Engineer: The target is cyanophage baseplate Pam3 plug gp18 domain-containing protein, from Stephanstirmvirinae: MSVWYLKSGEDVDVTYTVVLEGNTYDLRLKWIDRDESWQAYIGITGEDPSASFKITNGFDLLRPYKYMDGVPNGSLYAIDLVAIWGRVDYDNFGIDKRYRLVYFDSTETVTL

The starting nanobody, numbered sequentially along its chain, is: EVQLVESGGGLVQAGGSLRLSCVASGIPIKIVYLAWYRQPPGNERDWVATIFFDDTLDADSVKGRFTVSRDNAKNTLYLQMNSLEPEDTATYYCWDRFHNIWGQGTLVTVSS

Co-folded model of the target and the binder:
């Protein structure tokens, strides 16, 4: 499948093992109280994270990290299921929530 | 070419029911984000409901009255509308977010 989404739970600090374009990654999602934001950390499974970034809607979260070792080549977005003005926050991100983390393979053309 | 075609609109009395259909053609089997919007006469489009993979979200204004569902074998999205009210009068549109394709719309008129 060229489009995938994370069924993230309610934990404030959790690591998922995910397969993206044939490679296996660890994706850590952590809520940072001081910054009032979700932070993501991604890297090849078993290694230290290669990239970290705040989860925000509206752009490809991986774009600043393209071509780094340990970062998948596709695109990653926080997708708004309601399409009303808003931002990713503590209680609206994850499974059954307004914002979902979605990965598009590098072969996909995405117009958001 | 990818197209969405809505059908099932018409004139109905308040308290009545209608089922709208949105048939997708030319879309790969990966139809993952479909939404219903409606545009009341002289107003902007309002979000009604979204289906995302197998998950659904509904606007507060239609919760409990409208049900969104999908038939994957037919690439068809449904909107079952019950307990219709005159304020539900609108042109109803289907939207595929990841391909950014809108249907032509189907008119629903609810008379008192």
């Amino acid at each position: 499948m060229s489009v995938w989404y994370l069924k993230s739970g309610e934990d404030v600090d959790v690591t998922y093992t995910v397969v993206l374009e044939g490679n296996t990654y660890d994706l850590r999602l952590k809520w940072i109280d001081r910054d009032e934001s979700w932070q993501a950390y991604i890297g090849i499974t078993g290694e230290d994270p290669s990239a970290s970034f705040k989860i925000t809607n509206g752009f490809d979260l991986l774009r600043p990290y393209k071509y780094m070792d340990g970062v998948p080549n596709g695109s990653l977005y926080a997708i708004d299921l309601v399409a009303i003005w808003g931002r990713v926050d503590y209680d609206n991100f994850g499974i059954d929530k307004r914002y979902r983390l979605v990965y598009f393979d590098s072969t996909e053309t995405v117009t958001l | 070419e990818v197209q969405l075609v809505e059908s099932g609109g018409g004139l109905v009395q308040a308290g009545g029911s209608l089922r709208l259909s949105c048939v997708a053609s030319g879309i790969p089997i990966k139809i993952v984000y479909l939404a219903w919007y409606r545009q009341p006469p002289g107003n902007e489009r309002d979000w009604v409901a979204t289906i995302f993979f197998d998950d659904t979200l509904d606007a507060d204004s239609v919760k409990g009255r409208f049900t969104v569902s999908r038939d994957n074998a037919k690439n068809t999205l449904y909107l079952q509308m019950n307990s219709l009210e005159p304020e539900d009068t609108a042109t109803y549109y289907c939207w595929d977010r990841f391909h950014n394709i809108w249907g032509q719309g189907t008119l629903v008129t609810v008379s008192s």

Analyst: All structures and outcomes here are model predictions, not experimental findings.

Engineer: What does the mutation p.Phe52Tyr do in the binder's CDR2?

Analyst: It scores below the start. Phe52 packs against the target's Tyr5, Leu81, Arg100 and Val102, whereas the tyrosine variant has no reliable pose. A hydroxyl may be awkward among these largely nonpolar neighbours.

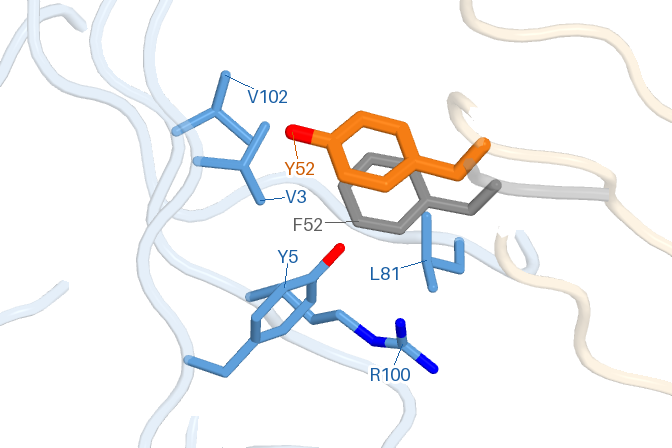
p.Phe52Tyr near target Tyr5, Leu81, Arg100 and Val102, with the old side chain gray, the new one orange and target residues blue. Dashes in these pictures mark polar contacts in a single prediction; some don't hold up in repeat predictions, and the text doesn't count them.

Engineer: And p.Phe98Met, in CDR3?

Analyst: The modelled interface deteriorates. Phe98 rests on the target's Ile79 and Phe104. Methionine is also hydrophobic but more flexible, and the variant's placement is too uncertain to reveal a cause.

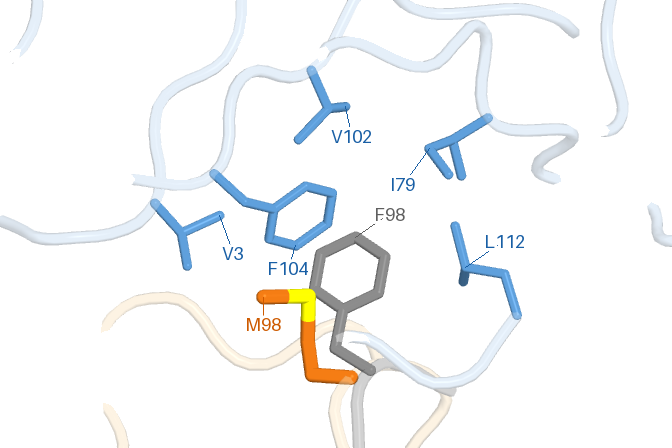
p.Phe98Met laid onto the earlier pose, near target Ile79, Phe104 and Leu112.

Engineer: What about p.Phe52Asn?

Analyst: It scores far below the start, with no dependable pose. A small polar amide probably cannot replace the ring's packing around target Leu81 and Val102.

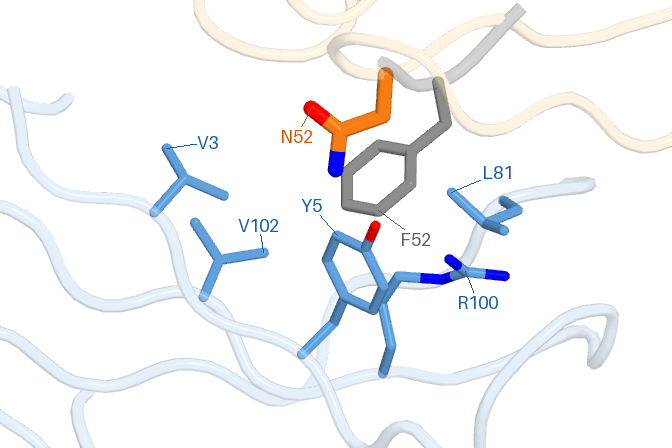
p.Phe52Asn with target Tyr5, Leu81, Arg100 and Val102.

Engineer: How does p.Arg97Tyr fare in CDR3?

Analyst: The modelled interface deteriorates. Arginine hydrogen-bonds to the backbone of target Asp80; tyrosine instead lies against target Ile79 and Leu112, while binder Tyr33 gains packing on Asp80. That apparently does not make up for losing arginine.

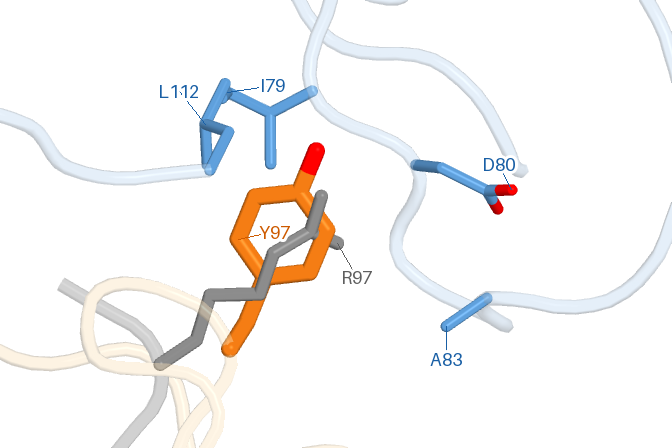
p.Arg97Tyr with target Ile79, Asp80 and Leu112.

Engineer: And p.Leu57Gln, in CDR2?

Analyst: This scores below the start. Both side chains touch target Leu81, which presumably suits a nonpolar partner better. Elsewhere, binder Trp47 gains target Ala83, and binder Lys30 loses target Met1.

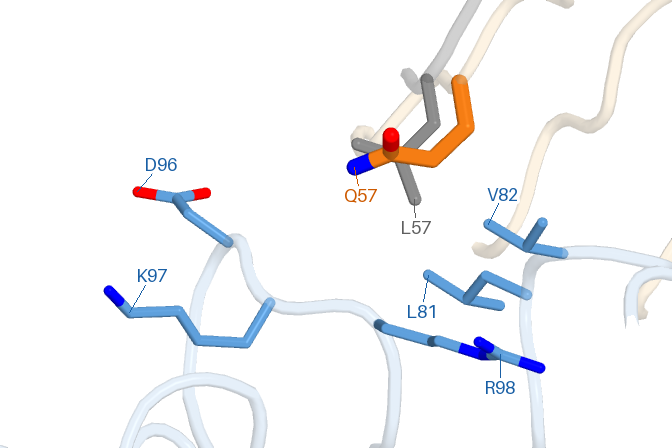
p.Leu57Gln with target Leu81, Val82 and Arg98.

Engineer: What happens with p.Asp55Lys, in the same loop?

Analyst: The modelled interface deteriorates. Aspartate forms a salt bridge with target Arg100 but sits near the like-charged Asp96. Lysine reverses this, pairing with Asp96 and facing Arg100, so one repulsion seems to replace another. Binder Tyr33 and Thr50 also lose hydrogen bonds to the target backbone.

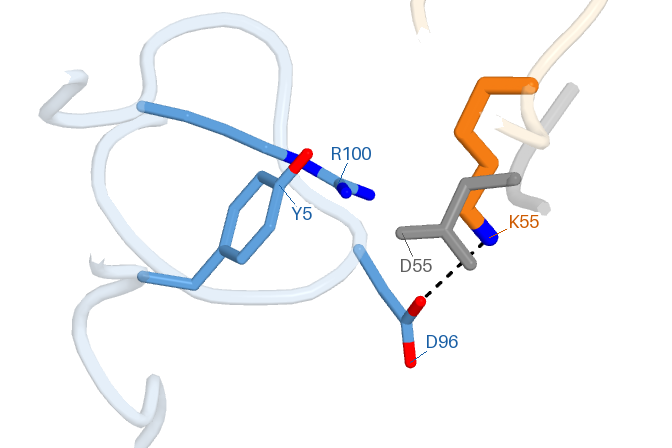
p.Asp55Lys with target Asp96 and Arg100.

Engineer: What about p.Phe98Trp?

Analyst: It scores about level with the start and is not kept. The larger ring holds target Phe104 but gives up Ile79. Binder Arg97 gains target Ala83 and binder Lys30 loses Met1, so the changes may cancel.

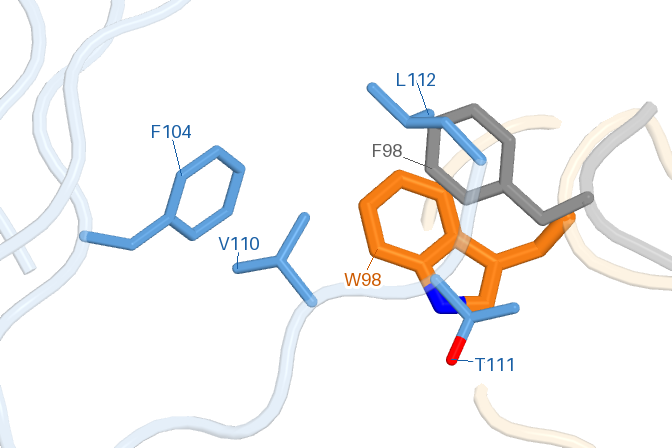
p.Phe98Trp near target Phe104 and Leu112, with the old binder laid onto the new pose.

Engineer: And p.Arg97Glu?

Analyst: The modelled interface deteriorates sharply, leaving no trustworthy pose. Glutamate cannot donate arginine's hydrogen bond to the backbone of target Asp80, and that residue's negative charge may repel it.

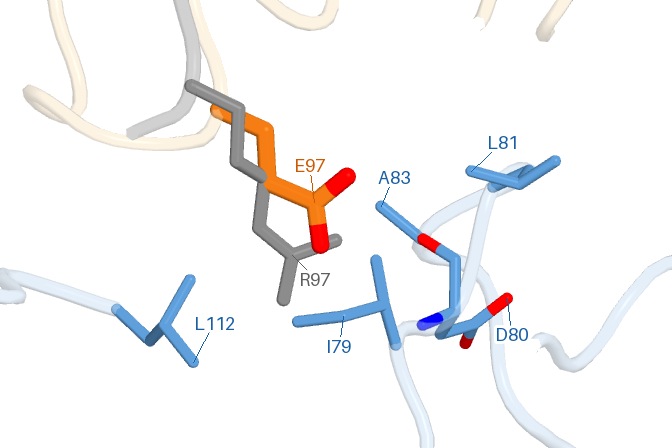
p.Arg97Glu with target Ile79, Asp80 and Ala83.

Engineer: What does p.Asp55Leu do?

Analyst: The modelled interface improves, and this becomes the working design. Leucine gives up the salt bridge but packs against target Tyr5, Ile79, Leu81 and Arg100. This spot seems to prefer hydrophobic bulk to either charge. Neighbouring contacts shift too: binder Phe52 leaves Tyr5, and binder Tyr33 trades Ile79 for packing on Asp80 and Ala83 and a hydrogen bond to the Val82 backbone.

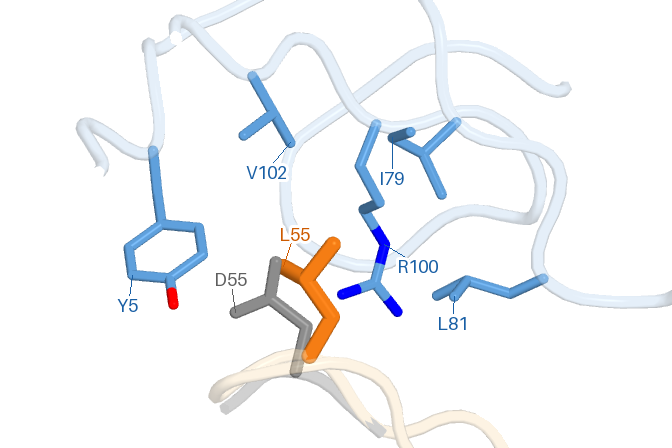
p.Asp55Leu near target Tyr5, Ile79, Leu81 and Arg100, with the old binder laid onto the new pose.

Engineer: With Leu55 in place, how does p.Arg97His fare?

Analyst: It scores below the working design. Arg97 now lies against target Ala83, as does histidine, but binder Leu55 loses target Ile79. Arginine's length or charge may help position the binder.

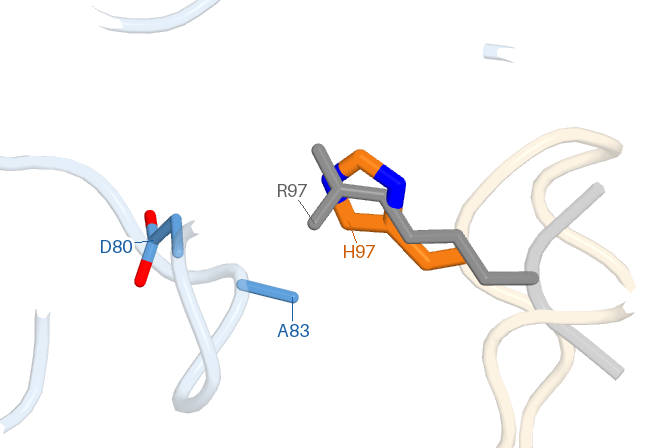
p.Arg97His with target Asp80 and Ala83.

Engineer: And p.Leu57Asn?

Analyst: The modelled interface deteriorates. Leucine here touches target Leu81 and Arg98; asparagine keeps Leu81 and bonds to its backbone, but loses Arg98. Binder Ile31 and Tyr37 gain hydrogen bonds, while Tyr33 reaches target Leu112 and lets go of Leu81 and Val82. As with glutamine, an amide seems a poor substitute for leucine.

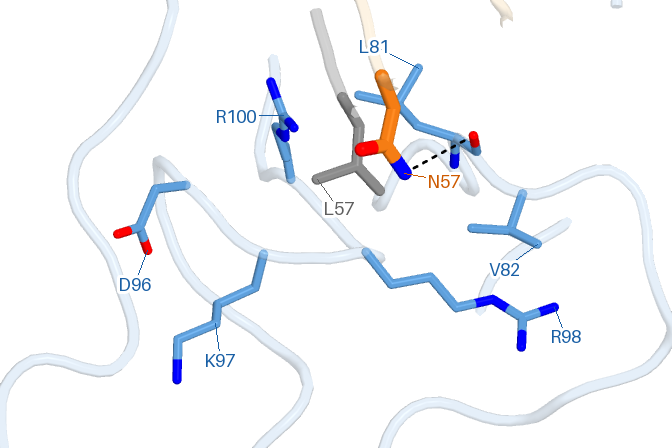
p.Leu57Asn with target Leu81, Val82 and Arg98.

Engineer: What about p.Asp54Ser, also in CDR2?

Analyst: The modelled interface is essentially unchanged, and Asp54 stays. Aspartate rests on target Tyr5 and hydrogen-bonds to it through its own backbone, while serine makes no lasting contact. Binder Phe53 gains target Met1 and Leu55 loses Ile79. Asp54's contacts appear dispensable at this step.

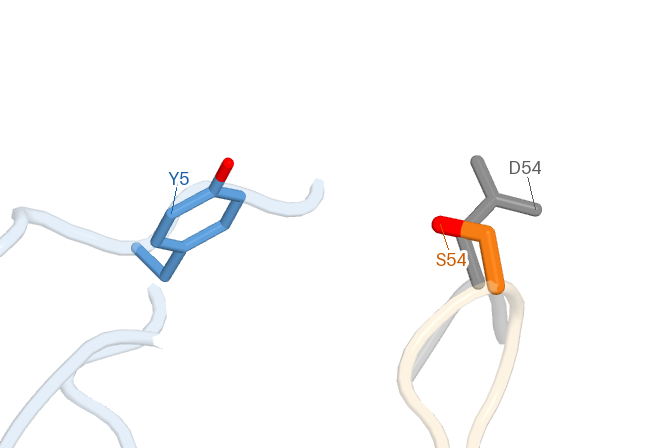
p.Asp54Ser with target Tyr5.

Engineer: What does p.Phe98Pro do?

Analyst: It scores above the working design and is carried forward. Phe98 by now sits against target Thr111 and Leu112, and proline touches the same pair, so the contacts do not explain the gain. Proline may stiffen CDR3 in a useful shape.

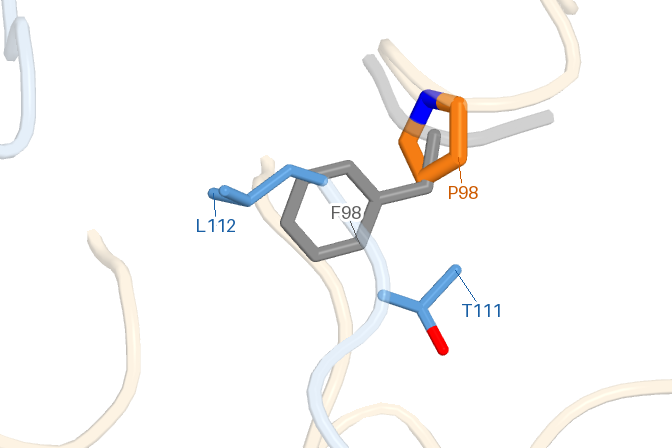
p.Phe98Pro with target Thr111 and Leu112.

Engineer: On that background, what about p.Phe52Leu?

Analyst: It scores about the same and is not adopted. Phe52 now meets target Ile79, Phe104 and Leu112. Leucine keeps only Ile79, though binder Phe53 picks up target Val110. A smaller hydrophobic side chain seems adequate here.

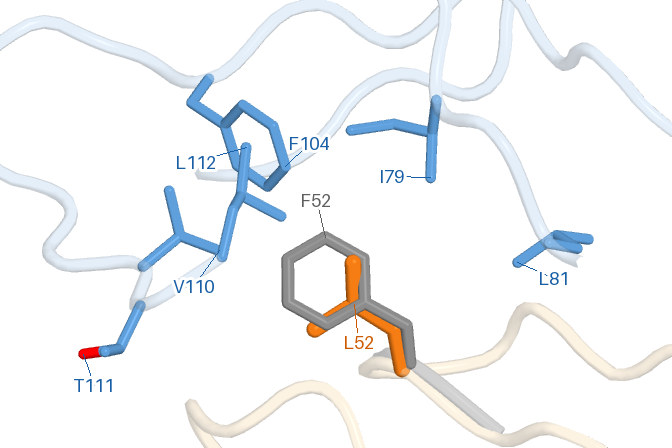
p.Phe52Leu with target Ile79, Phe104 and Leu112.

Engineer: And p.Arg97Leu?

Analyst: The modelled interface deteriorates. Leucine touches target Ala83 just as arginine does, but binder Tyr33 loses its hold on target Asp80 and Leu81. New contacts from binder Tyr37 and Phe52 apparently fail to compensate.

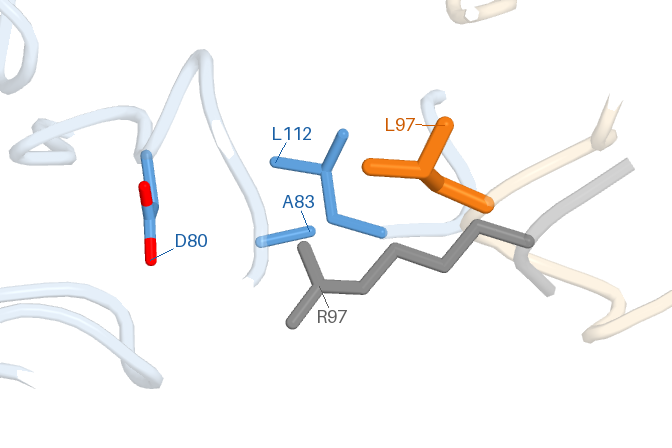
p.Arg97Leu with target Asp80 and Ala83.

Engineer: How does p.Lys30Arg fare, in CDR1?

Analyst: The modelled interface improves, and Arg30 joins the working design. Lysine pairs with target Glu108 in the starting design but has no stable partner by this step. Arginine restores the salt bridge, plausibly through its longer reach and broader charged group.

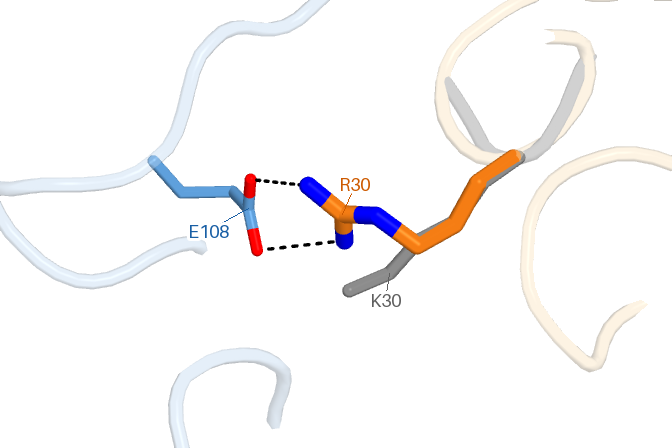
p.Lys30Arg with target Glu108.

Engineer: What does p.Phe52Tyr do in this setting?

Analyst: It scores level with the working design, so Phe52 remains. Tyrosine keeps target Ile79, Phe104 and Leu112, drops Val110, and hydrogen-bonds to the Thr111 backbone. Meanwhile binder Ile31 and Tyr33 lose their backbone bonds to Thr111. Unlike in the first step, the hydroxyl has an identifiable partner, which may explain why it is tolerated.

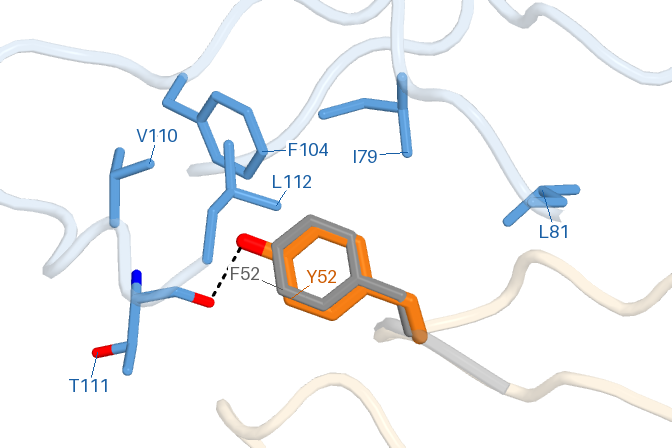
p.Phe52Tyr with target Ile79, Phe104, Thr111 and Leu112.

Engineer: And p.Arg97Trp?

Analyst: It scores far below the working design. Tryptophan keeps target Ala83 and adds Leu112, but three contacts disappear: binder Tyr33 with target Thr111, Asp54 with Tyr5, and Leu55 with Ile79. The bulky ring may push the binder out of position.

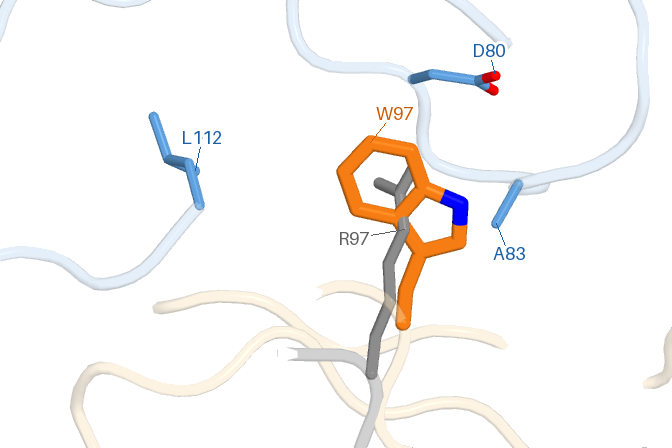
p.Arg97Trp with target Asp80, Ala83 and Leu112.

Engineer: Which design comes out best overall?

Analyst: The one carrying p.Lys30Arg/p.Asp55Leu/p.Phe98Pro, which scores far above the start and has a confidently predicted interface: EVQLVESGGGLVQAGGSLRLSCVASGIPIRIVYLAWYRQPPGNERDWVATIFFDLTLDADSVKGRFTVSRDNAKNTLYLQMNSLEPEDTATYYCWDRPHNIWGQGTLVTVSS

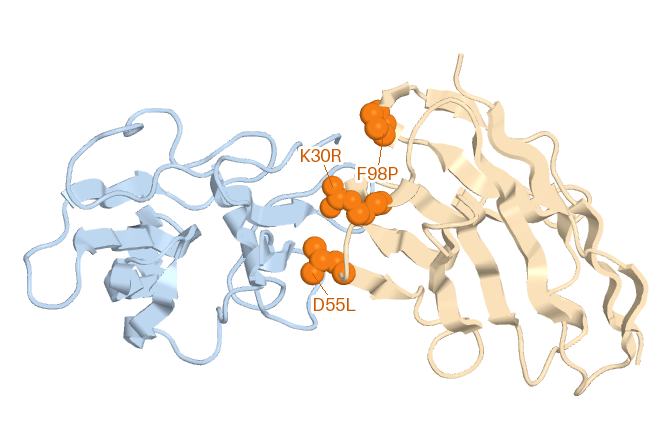
The whole final complex, with the target pale blue, the binder pale orange and side chains that differ from the start as orange spheres.

Engineer: What does this target want from a binder?

Analyst: The predictions favor hydrophobic CDR2 side chains over the target patch formed by Tyr5, Ile79, Leu81, Val102 and Phe104. That means leucine at binder positions 55 and 57 and phenylalanine at 52, where leucine or tyrosine is tolerated once the neighbouring contacts have shifted.

Along the target's C-terminal tail, they favor binder Arg30 pairing with Glu108 and Pro98 resting on Thr111 and Leu112. Binder Ile31 and Tyr33 form backbone bonds with Thr111, and Tyr33 also grips target Asp80, Leu81 and Ala83, though neither position is tested by mutation.

They favor keeping binder Arg97, since every replacement tried scores below it, especially glutamate and tryptophan. They disfavor either charge at 55, amides at 52 or 57, and methionine at 98. An added contact is not enough if the surrounding ones are lost.